The target was stress response regulator protein 1 from Clavispora lusitaniae.

Target sequence: MIVTPVSEVEGEFFKTWSPSMKSTSSNSCNSKNHIDTRDINSFYPSPVEDSEAFIPNNQPYSFLLVDDNEINLRIFRRMLLKLFPNASVRTVQESASVEISHRTLSHYHLIFLDIEMPIVTGTEIASKVRSSRELDQVGLIAVTTKYLCADLELYEKLGFDFTFRKPVEYPTNYILQKIEQVLQTRCGGRV

Starting minibinder sequence: MKIVVKGDLELSLDQIEVIVEMLEDNGGILDYQIKADRNWDSSTYLAKLRKDGDDYYIFLYRKQN

Computed backbone of the complex, before any changes:
């Protein structure tokens, strides 16, 4: 392992973070090297950041997530299952392993693609999907840090139906509404 | 339970929760490469993830290029 630490900071204290008031660690907040930890214990709260009202969609859609970062895959999968509790969500970390064919992709209602991935980019996958009429019912959503006006114009021309900017920090009902709009456009909201 | 994060890469609560999941899935010890995935930071970090008792340790080292 070849690693050079950027900084070594022992975040001495983590707020009043403990399950059931067990922690007596000191509280301290250092400047740039502050390590921020929040209460994520077993009785972790109702999702405060998801306090916005929304009605989950119970249709059993099939989704594919492609991103070379497993953390992103896990976060987005958790969010999708919150919005679509009965959905099937498959994740792929290696974009080059995705075979672009009717046999492998036609059962997905929506594919979420990161753009910048090694070997095969999200735009390359989208171009291939949109060059196959047999996959026209499959929605494509980009999830990316590349979010300039020119980028968005390119994604639309390549056949992406919508683009979320990373980090995905939109209101929950907004995310749900945009995904449902793509499903309506591509497959009429049908499973 | 406490979670210790060391390094300059700022992690959201959702990221920390997922990292703890990954560590549990891997038996309490995991080394993992993380892209920052920010417009202003495209660096790759090595994350050394360790569980010690009920406590979790996340050490983030920027890879040099």
């Amino acid at each position: 392992m070849i690693v050079t630490p950027v900084s070594e900071v022992e975040g001495e204290f983590f707020k009043t973070w403990s399950p059931s008031m067990k922690s007596t660690s000191s509280n301290s907040c250092n400047s740039k090297n502050h390590i921020d930890t929040r209460d994520i214990n077993s009785f972790y709260p109702s999702p405060v950041e998801d306090s916005e009202a929304f009605i989950p969609n119970n249709q059993p859609y099939s989704f594919l997530l492609v991103d070379d970062n497993e953390i992103n895959l896990r976060i987005f999968r958790r969010m999708l299952l919150k919005l679509f509790p009965n959905a099937s969500v498959r994740t792929v970390q290696e974009s080059a392993s995705v075979e672009i064919s009717h046999r492998t992709l036609s059962h997905y209602h929506l594919i979420f693609l990161d753009i910048e991935m090694p070997i095969v980019t999200g735009t390359e996958i989208a171009s291939k999907v949109r060059s196959s009429r047999e996959l026209d019912q499959v929605g494509l959503i980009a999830v990316t840090t590349k979010y300039l006006c020119a980028d968005l114009e390119l994604y639309e021309k390549l056949g992406f139906d919508f683009t979320f900017r990373k980090p995905v920090e939109y209101p929950t009902n907004y995310i749900l509404q945009k995904i449902e709009q793509v499903l309506q456009t591509r497959c009429g909201g049908r499973v | 339970m406490k979670i210790v994060v060391k390094g300059d890469l700022e992690l959201s609560l959702d990221q920390i929760e997922v990292i703890v999941e990954m560590l549990e899935d891997n038996g309490g010890i995991l080394d993992y490469q993380i892209k920052a995935d920010r417009n202003w930071d495209s660096s790759t970090y090595l994350a050394k993830l360790r569980k010690d008792g009920d406590d979790y340790y996340i050490f983030l080292y920027r890879k040099q290029n």

All structures and binding outcomes described here were predicted by computation rather than measured.

## Mutant 1: I19L, D25E, N39P

On the binder's helix, Ile19 lay against target Ile71 and Glu25's predecessor, Asp25, formed a salt bridge with target Arg74; loop residue Asn39 grazed target Thr145. Relative to the starting design, the mutations strengthened the predicted association, and this mutant became the incumbent. Leu19 and Glu25 kept the same partners, as befits conservative replacements, while Pro39 also brushed target Arg165, Lys166 and Pro167 in a shifted pose. Proline may have stiffened the loop, but its effect was not isolated.

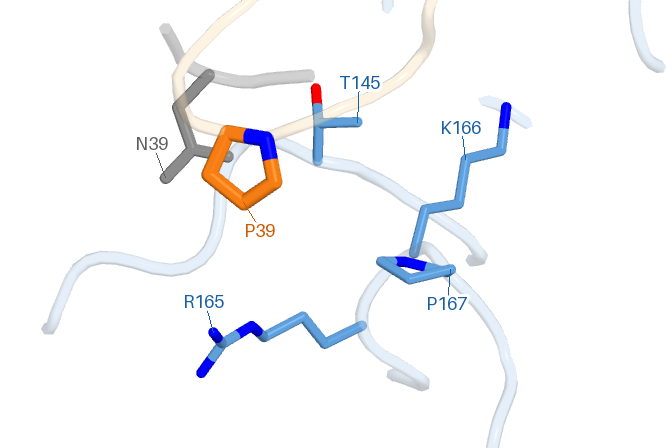
N39P, with the old side chain in gray, the new in orange, and target Thr145, Arg165, Lys166 and Pro167 in blue. These views use one predicted model apiece and draw its polar contacts as dashes; the text follows the consensus of the predictions, so the two can differ.

## Mutant 2: K6Y, L13Y, K35A, R38Y

On the binder's strands, Lys6 paired with target Glu8, and Lys35 with target Asp68 and Asp114. Loop residue Arg38 touched target Pro167, and helical Leu13 had no steady partner. Carrying these mutations, the modelled complex appeared far less stable than the incumbent. No reliable pose emerged; losing the lysine salt bridges was one plausible cause.

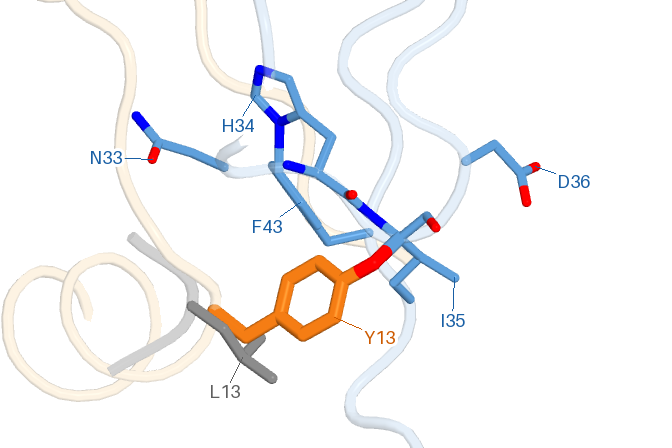
L13Y near target His34, Ile35 and Phe43, with the old binder superposed on the new pose.

## Mutant 3: P39D, F59Y, Y61K

Binder Pro39 lightly touched target Thr145 and nearby residues. On the binder's fourth strand, Tyr61 met target Thr4 and Phe59 had no steady contact. The mutations made the predicted interaction weaker than the incumbent's. Asp39 hydrogen-bonded to target Thr145 and Tyr59 reached target Val6 and Val9, but Lys61 found no partner. The pose shifted, breaking the salt bridge from binder Glu21 to target Arg78, and the losses presumably outweighed the gains.

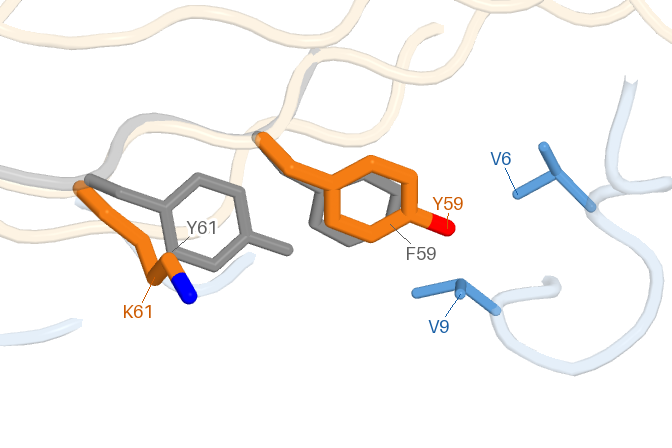
F59Y and Y61K with target Val6 and Val9, the old binder superposed on the new pose.

## Mutant 4: D37E, R62E

Binder loop residue Asp37 hydrogen-bonded to target Asn69 and Asn72 and paired with target Lys166; Arg62, on the fourth strand, had no steady contact. The mutations strengthened the computed association and were carried forward. Glu37 retained target Asn72 and Lys166, though close to several target aspartates, and Glu62 lacked a partner. The binder adopted a different pose, and these local contacts did not explain the gain.

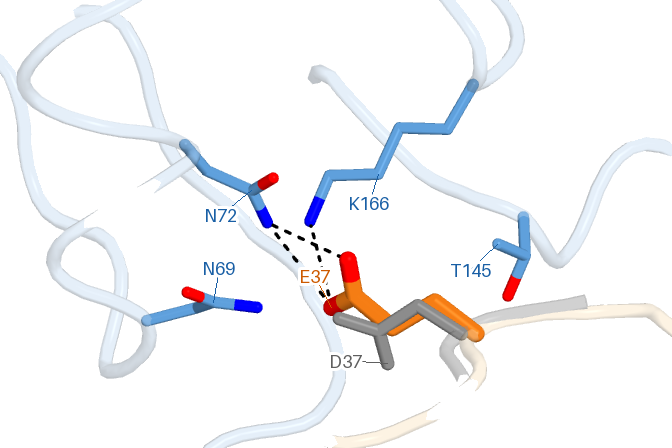
D37E near target Asn69, Asn72 and Lys166, with the old binder superposed on the new pose.

## Mutant 5: M1P, S12T, E37D, Y61R

Of these binder residues, only Glu37 had steady partners, target Asn72 and Lys166. With the mutations, the modelled complex appeared slightly more stable, and it became the incumbent. In another new pose, Asp37 kept both partners, while in the loops Pro1 met target Ile40 and Thr12 grazed target Glu169. Arg61 lay against target Phe13 and Trp17 and hydrogen-bonded to the Phe13 backbone. Arginine suits such aromatic surfaces, although no one mutation could be credited.

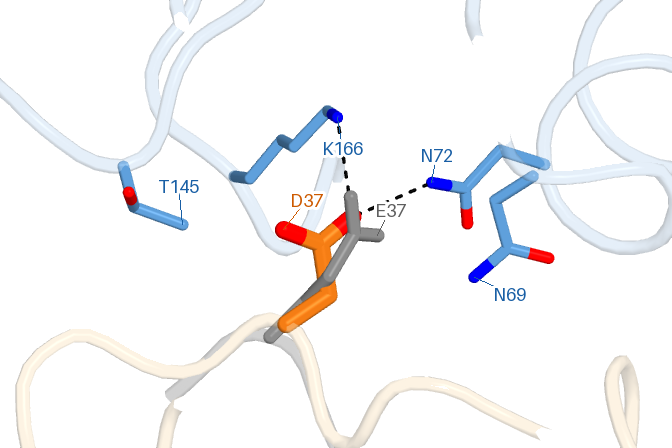
E37D beside target Asn69, Asn72, Thr145 and Lys166.

## Mutant 6: L13K

Leu13, on the binder's helix, rested against target Phe43. The mutation made the predicted interaction stronger and was retained. Lys13 only brushed target Pro45, but binder Asp8 gained contact with target Trp17, and binder Asp41 and Ser43 with target Lys22. The benefit may therefore have been indirect.

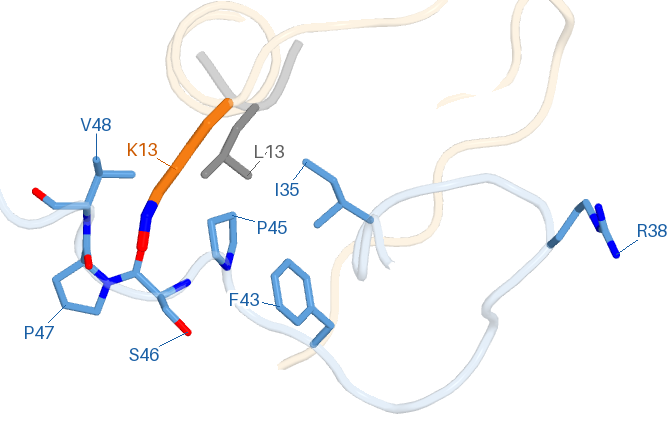
L13K near target Arg38, Phe43 and Pro45.

## Mutant 7: P39N, L46Y

Binder Pro39 now sat against target Thr145, and Leu46, on the third strand, against target Phe13. Relative to the incumbent, the mutations weakened the predicted association. Tyr46 still touched target Phe13, whereas Asn39 had no steady partner. A looser loop or a poorer fit of the bulkier tyrosine could have been responsible.

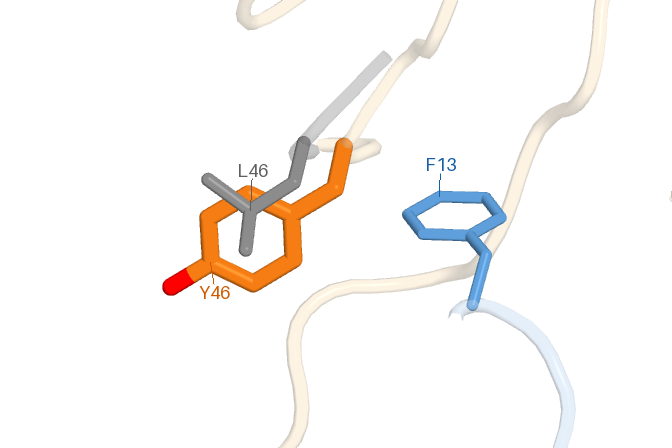
L46Y beside target Phe13.

## Mutant 8: K13L, E17S, D52I, E62R

On the binder's helix, Lys13 grazed target Pro45 and Glu17 paired with target Arg78. On its strands, Asp52 touched target Val6 and Glu62 paired with target Lys22. The mutant complex was predicted to be about as stable as the incumbent, which stayed. Both salt bridges disappeared, but Ser17 hydrogen-bonded to target Arg78, Leu13 met target Arg38, and Ile52 met target Phe14. The new contacts may have offset the losses.

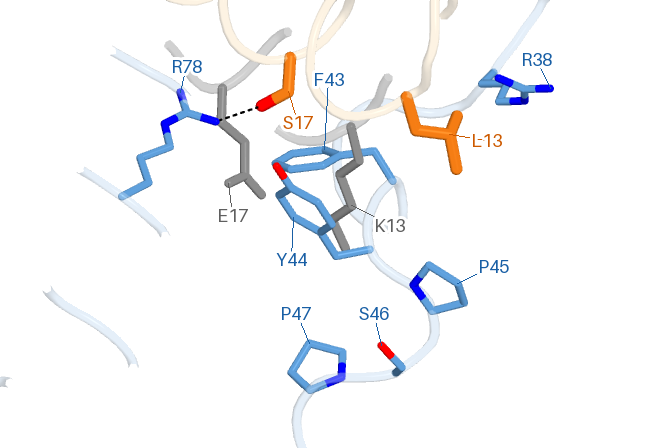
K13L and E17S near target Arg38, Phe43, Pro45 and Arg78.

## Mutant 9: K2T, R61V

Lys2, on the binder's first strand, grazed target Ile40, while Arg61 engaged target Phe13, Thr16 and Trp17. The mutations made the computed interaction far weaker. In a different pose, Thr2 met target His34, and Val61 target Val6 and Val9. Valine lacks arginine's reach and side-chain hydrogen bonding, a likely cost, though K2T may have contributed.

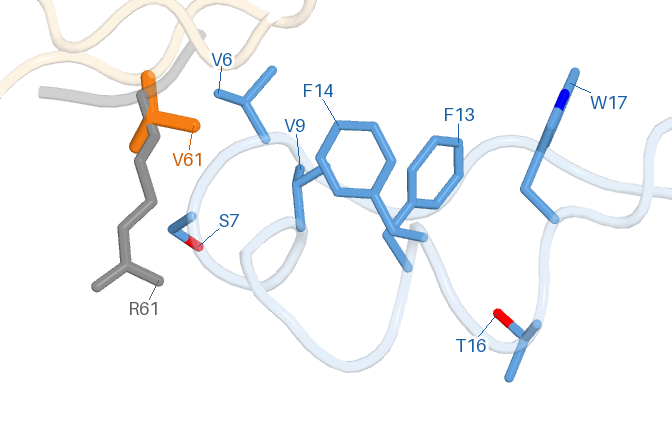
R61V with target Val6, Val9, Phe13, Thr16 and Trp17.

## Mutant 10: K6E, D8E

Binder Lys6 formed a salt bridge with target Glu10 and lay against target Phe14; loop residue Asp8 touched target Trp17, Pro19 and Ser20. The mutations weakened the modelled association. Glu6 moved to target Ile35, and Glu8 to the backbone of target Lys32 and Asn33. Reversing the charge that faced target Glu10 may have displaced the strand.

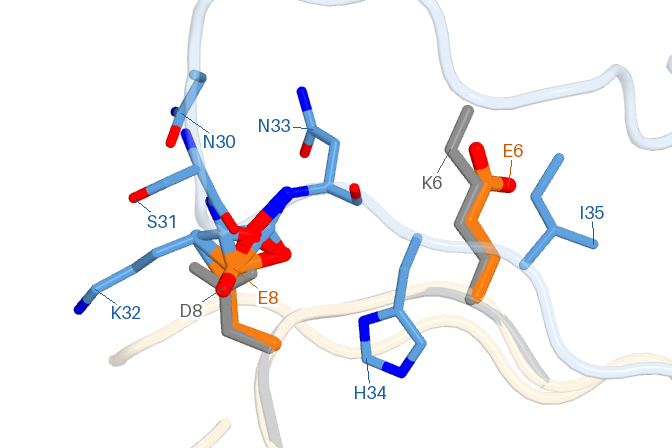
K6E and D8E near target Lys32, Asn33 and Ile35, with the old binder superposed on the new pose.

## Mutant 11: E25Q, P39Q

Binder Glu25 paired with target Arg74, and Pro39 rested on target Thr145. Carrying the two glutamines, the predicted complex appeared far less stable than the incumbent. Gln25 kept only a hydrogen bond to target Arg74, and Gln39 bonded to target Arg165. Losing both a charge pair and proline's rigidity could account for the large drop.

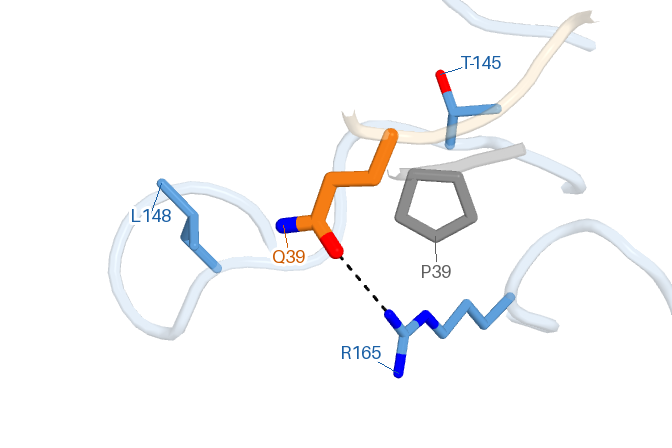
P39Q near target Thr145, Leu148 and Arg165.

## Mutant 12: E17S

Binder Glu17, the salt-bridge partner of target Arg78, was now changed alone. The mutation left the predicted interaction about as strong as before and was not retained. Ser17 hydrogen-bonded to the same arginine in a shifted pose, suggesting that a neutral polar group sufficed here.

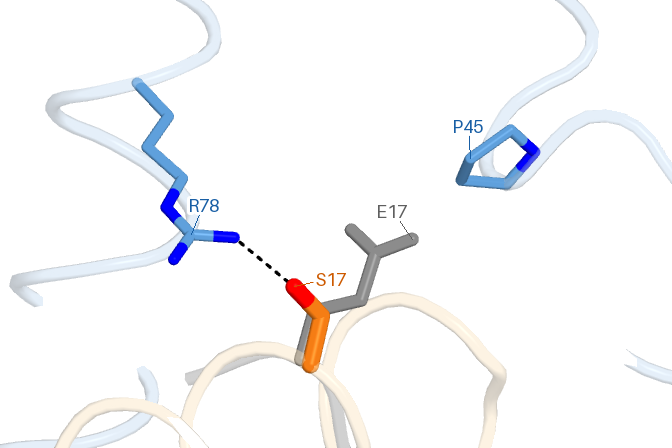
E17S with target Pro45 and Arg78.

## Mutant 13: I3L, K13F, W40Y, L60Y

Binder loop residue Trp40 lay against target Thr24. The others made only light contact: Ile3 (first strand) with target Phe43, Lys13 with target Pro45, and Leu60 (fourth strand) with target Phe13 and Phe14. Together the mutations weakened the computed association. Binder Leu3 and Phe13 both settled against target Phe43, while the new tyrosines hardly reached the target. Binder Lys6, Val18 and Tyr32 each lost an interaction, so the added packing may have come at the expense of the existing interface.

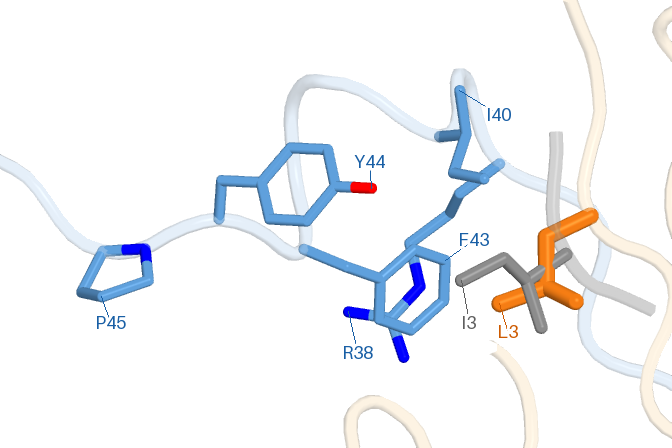
I3L near target Arg38, Ile40 and Phe43.

## Mutant 14: K6H, L19F, Y32W

Binder Lys6 held target Glu10 and Phe14. Leu19 and Tyr32 both touched target Ile71, and Tyr32 also hydrogen-bonded to target Glu70. With these mutations, the modelled complex appeared far less stable. Phe19 and Trp32 still touched target Ile71, but the hydrogen bond vanished, and His6 moved to target Met21 and Ile35. Lost polar interactions and added bulk were both possible causes.

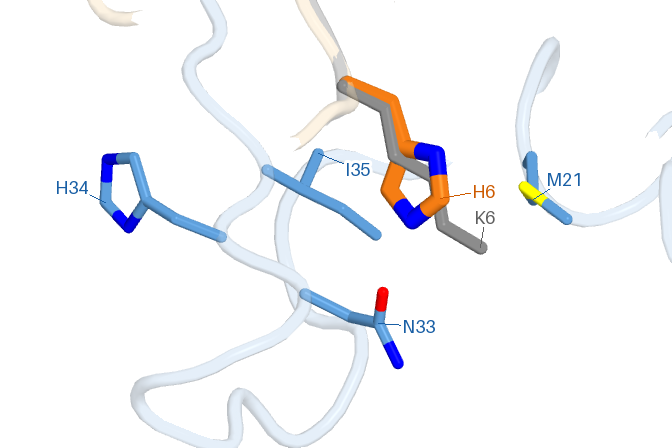
K6H near target Met21 and Ile35, with the old binder superposed on the new pose.

## Mutant 15: G7Y, R38M, P39S, Y57L

In the binder's loops, Gly7 grazed target Trp17, while Arg38 brushed and Pro39 rested on target Thr145. Tyr57, on the fourth strand, touched target Val6. The mutations made the predicted interaction far weaker. Tyr7 met target Trp17, Met38 target Lys166 and Pro167, and Leu57 target Thr4, but Ser39 had no partner and binder Asp8 lost target Trp17. Replacing a glycine and a proline may have reshaped the loops.

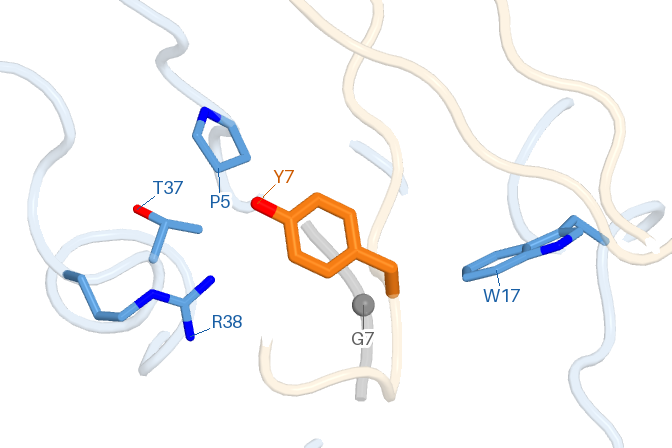
G7Y near target Pro5, Trp17, Thr37 and Arg38.

## Mutant 16: K6D

Binder Lys6, which contacted target Glu10 and Phe14, was replaced on its own. Relative to the incumbent, the mutation weakened the predicted association. Asp6 turned to target Ser25 and Ile35, and binder Asp8 lost its hold on target Trp17 and Ser20. As with the other replacements here, the result was consistent with a preference for a long, positive side chain.

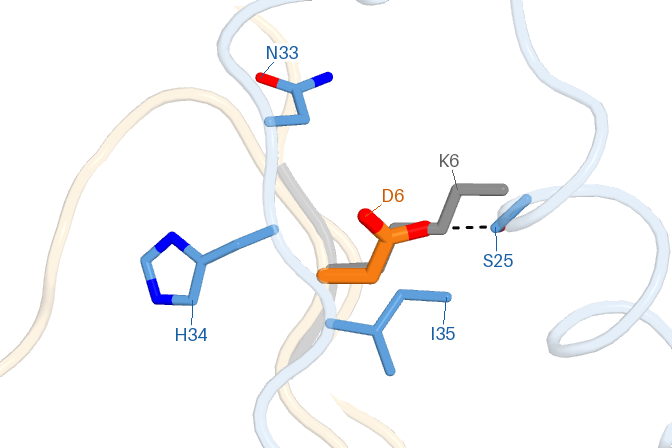
K6D near target Ser25 and Ile35, with the old binder superposed on the new pose.

## Mutant 17: L60R

Binder Leu60 only skimmed target Phe13 and Phe14. Carrying arginine there, the computed complex appeared far less stable. Arg60 still grazed target Phe13, but the pose shifted and binder Lys6 lost target Glu10 and Phe14. Since its direct contact was so slight, leucine may have mattered by supporting the binder's own structure.

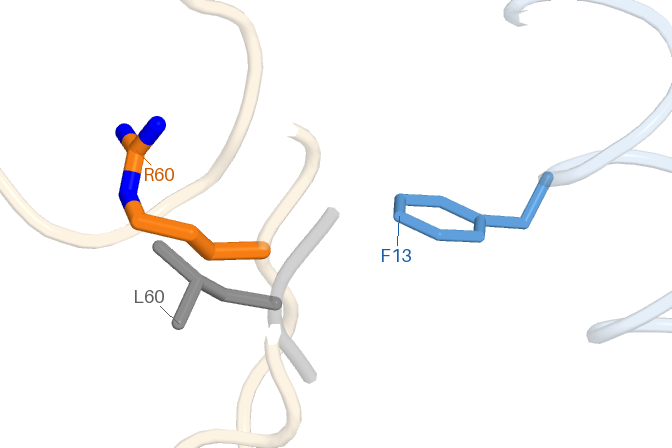
L60R beside target Phe13.

## Mutant 18: K6H, K13W, F59Y, L60F

Binder Phe59 sat among target Val6, Val9, Glu10, Phe13 and Phe14. Binder Lys6 paired with target Glu10, Leu60 skimmed the same patch, and Lys13 grazed target Pro45. The mutations made the predicted interaction weaker. Tyr59 moved to target Trp17 and Met21, His6 to target Asn33 and Ile35, and Trp13 to target Ile40 and Phe43; Phe60 grazed target Phe13. Withdrawal from the largely hydrophobic patch probably cost more than these contacts returned.

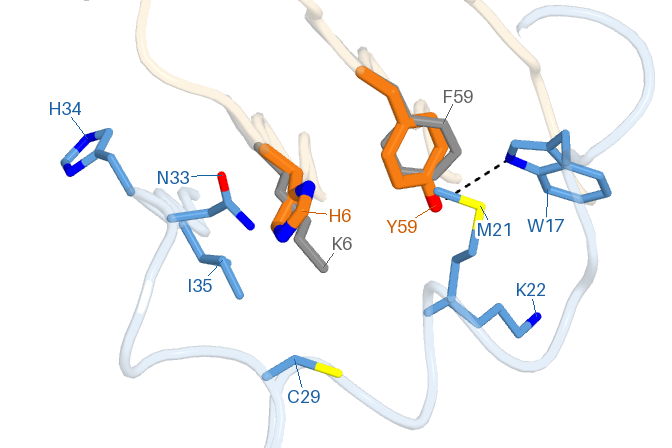
F59Y and K6H near target Trp17, Met21, Asn33 and Ile35, with the old binder superposed on the new pose.

## What the predictions favored

Mutant 6 ranked best in the series, with a confidently modelled interface and far better predicted binding than the start. It carried M1P, S12T, L13K, I19L, D25E, N39P, Y61R and R62E.

Final sequence: PKIVVKGDLELTKDQIEVLVEMLEENGGILDYQIKADRPWDSSTYLAKLRKDGDDYYIFLREKQN

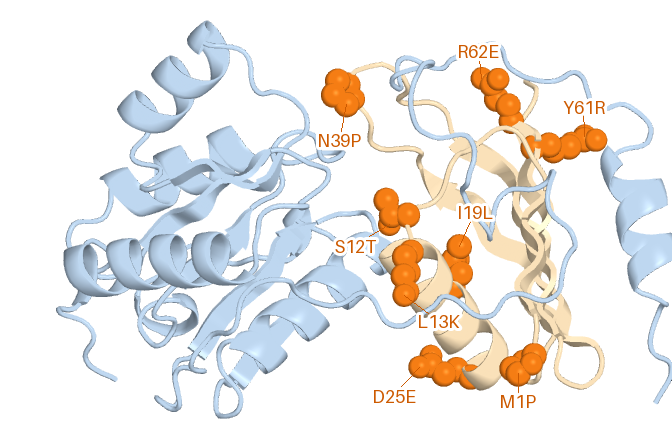
The final complex, with the target in pale blue, the binder in pale orange, and side chains that differ from the start as orange spheres.

The predictions favored a binder that covered target Ile71 and Ile75 with nonpolar side chains and matched the surrounding charges. Binder Val18, Leu19, Tyr32 and Ile34 supplied the packing. Binder Glu21 and Glu25 paired with target Arg74, Lys35 with target Asp68, and Asp37 with target Lys166, while position 17 accepted glutamate or serine.

Against the target helix running from Val6 to Phe14, the favored binder placed hydrophobic Leu46 and Phe59, flanked by long, positive Lys6 and Arg61. Lysine outperformed leucine at binder position 13 when tested alone.

The clearest changes to avoid were aspartate at binder position 6 and arginine at position 60, each of which alone weakened predicted binding. Every mutant that replaced binder Pro39, Glu25, Tyr32, Phe59 or Arg61 also fared worse, although always alongside other mutations. Mutants that added aromatic bulk often gained contacts, but none improved the prediction.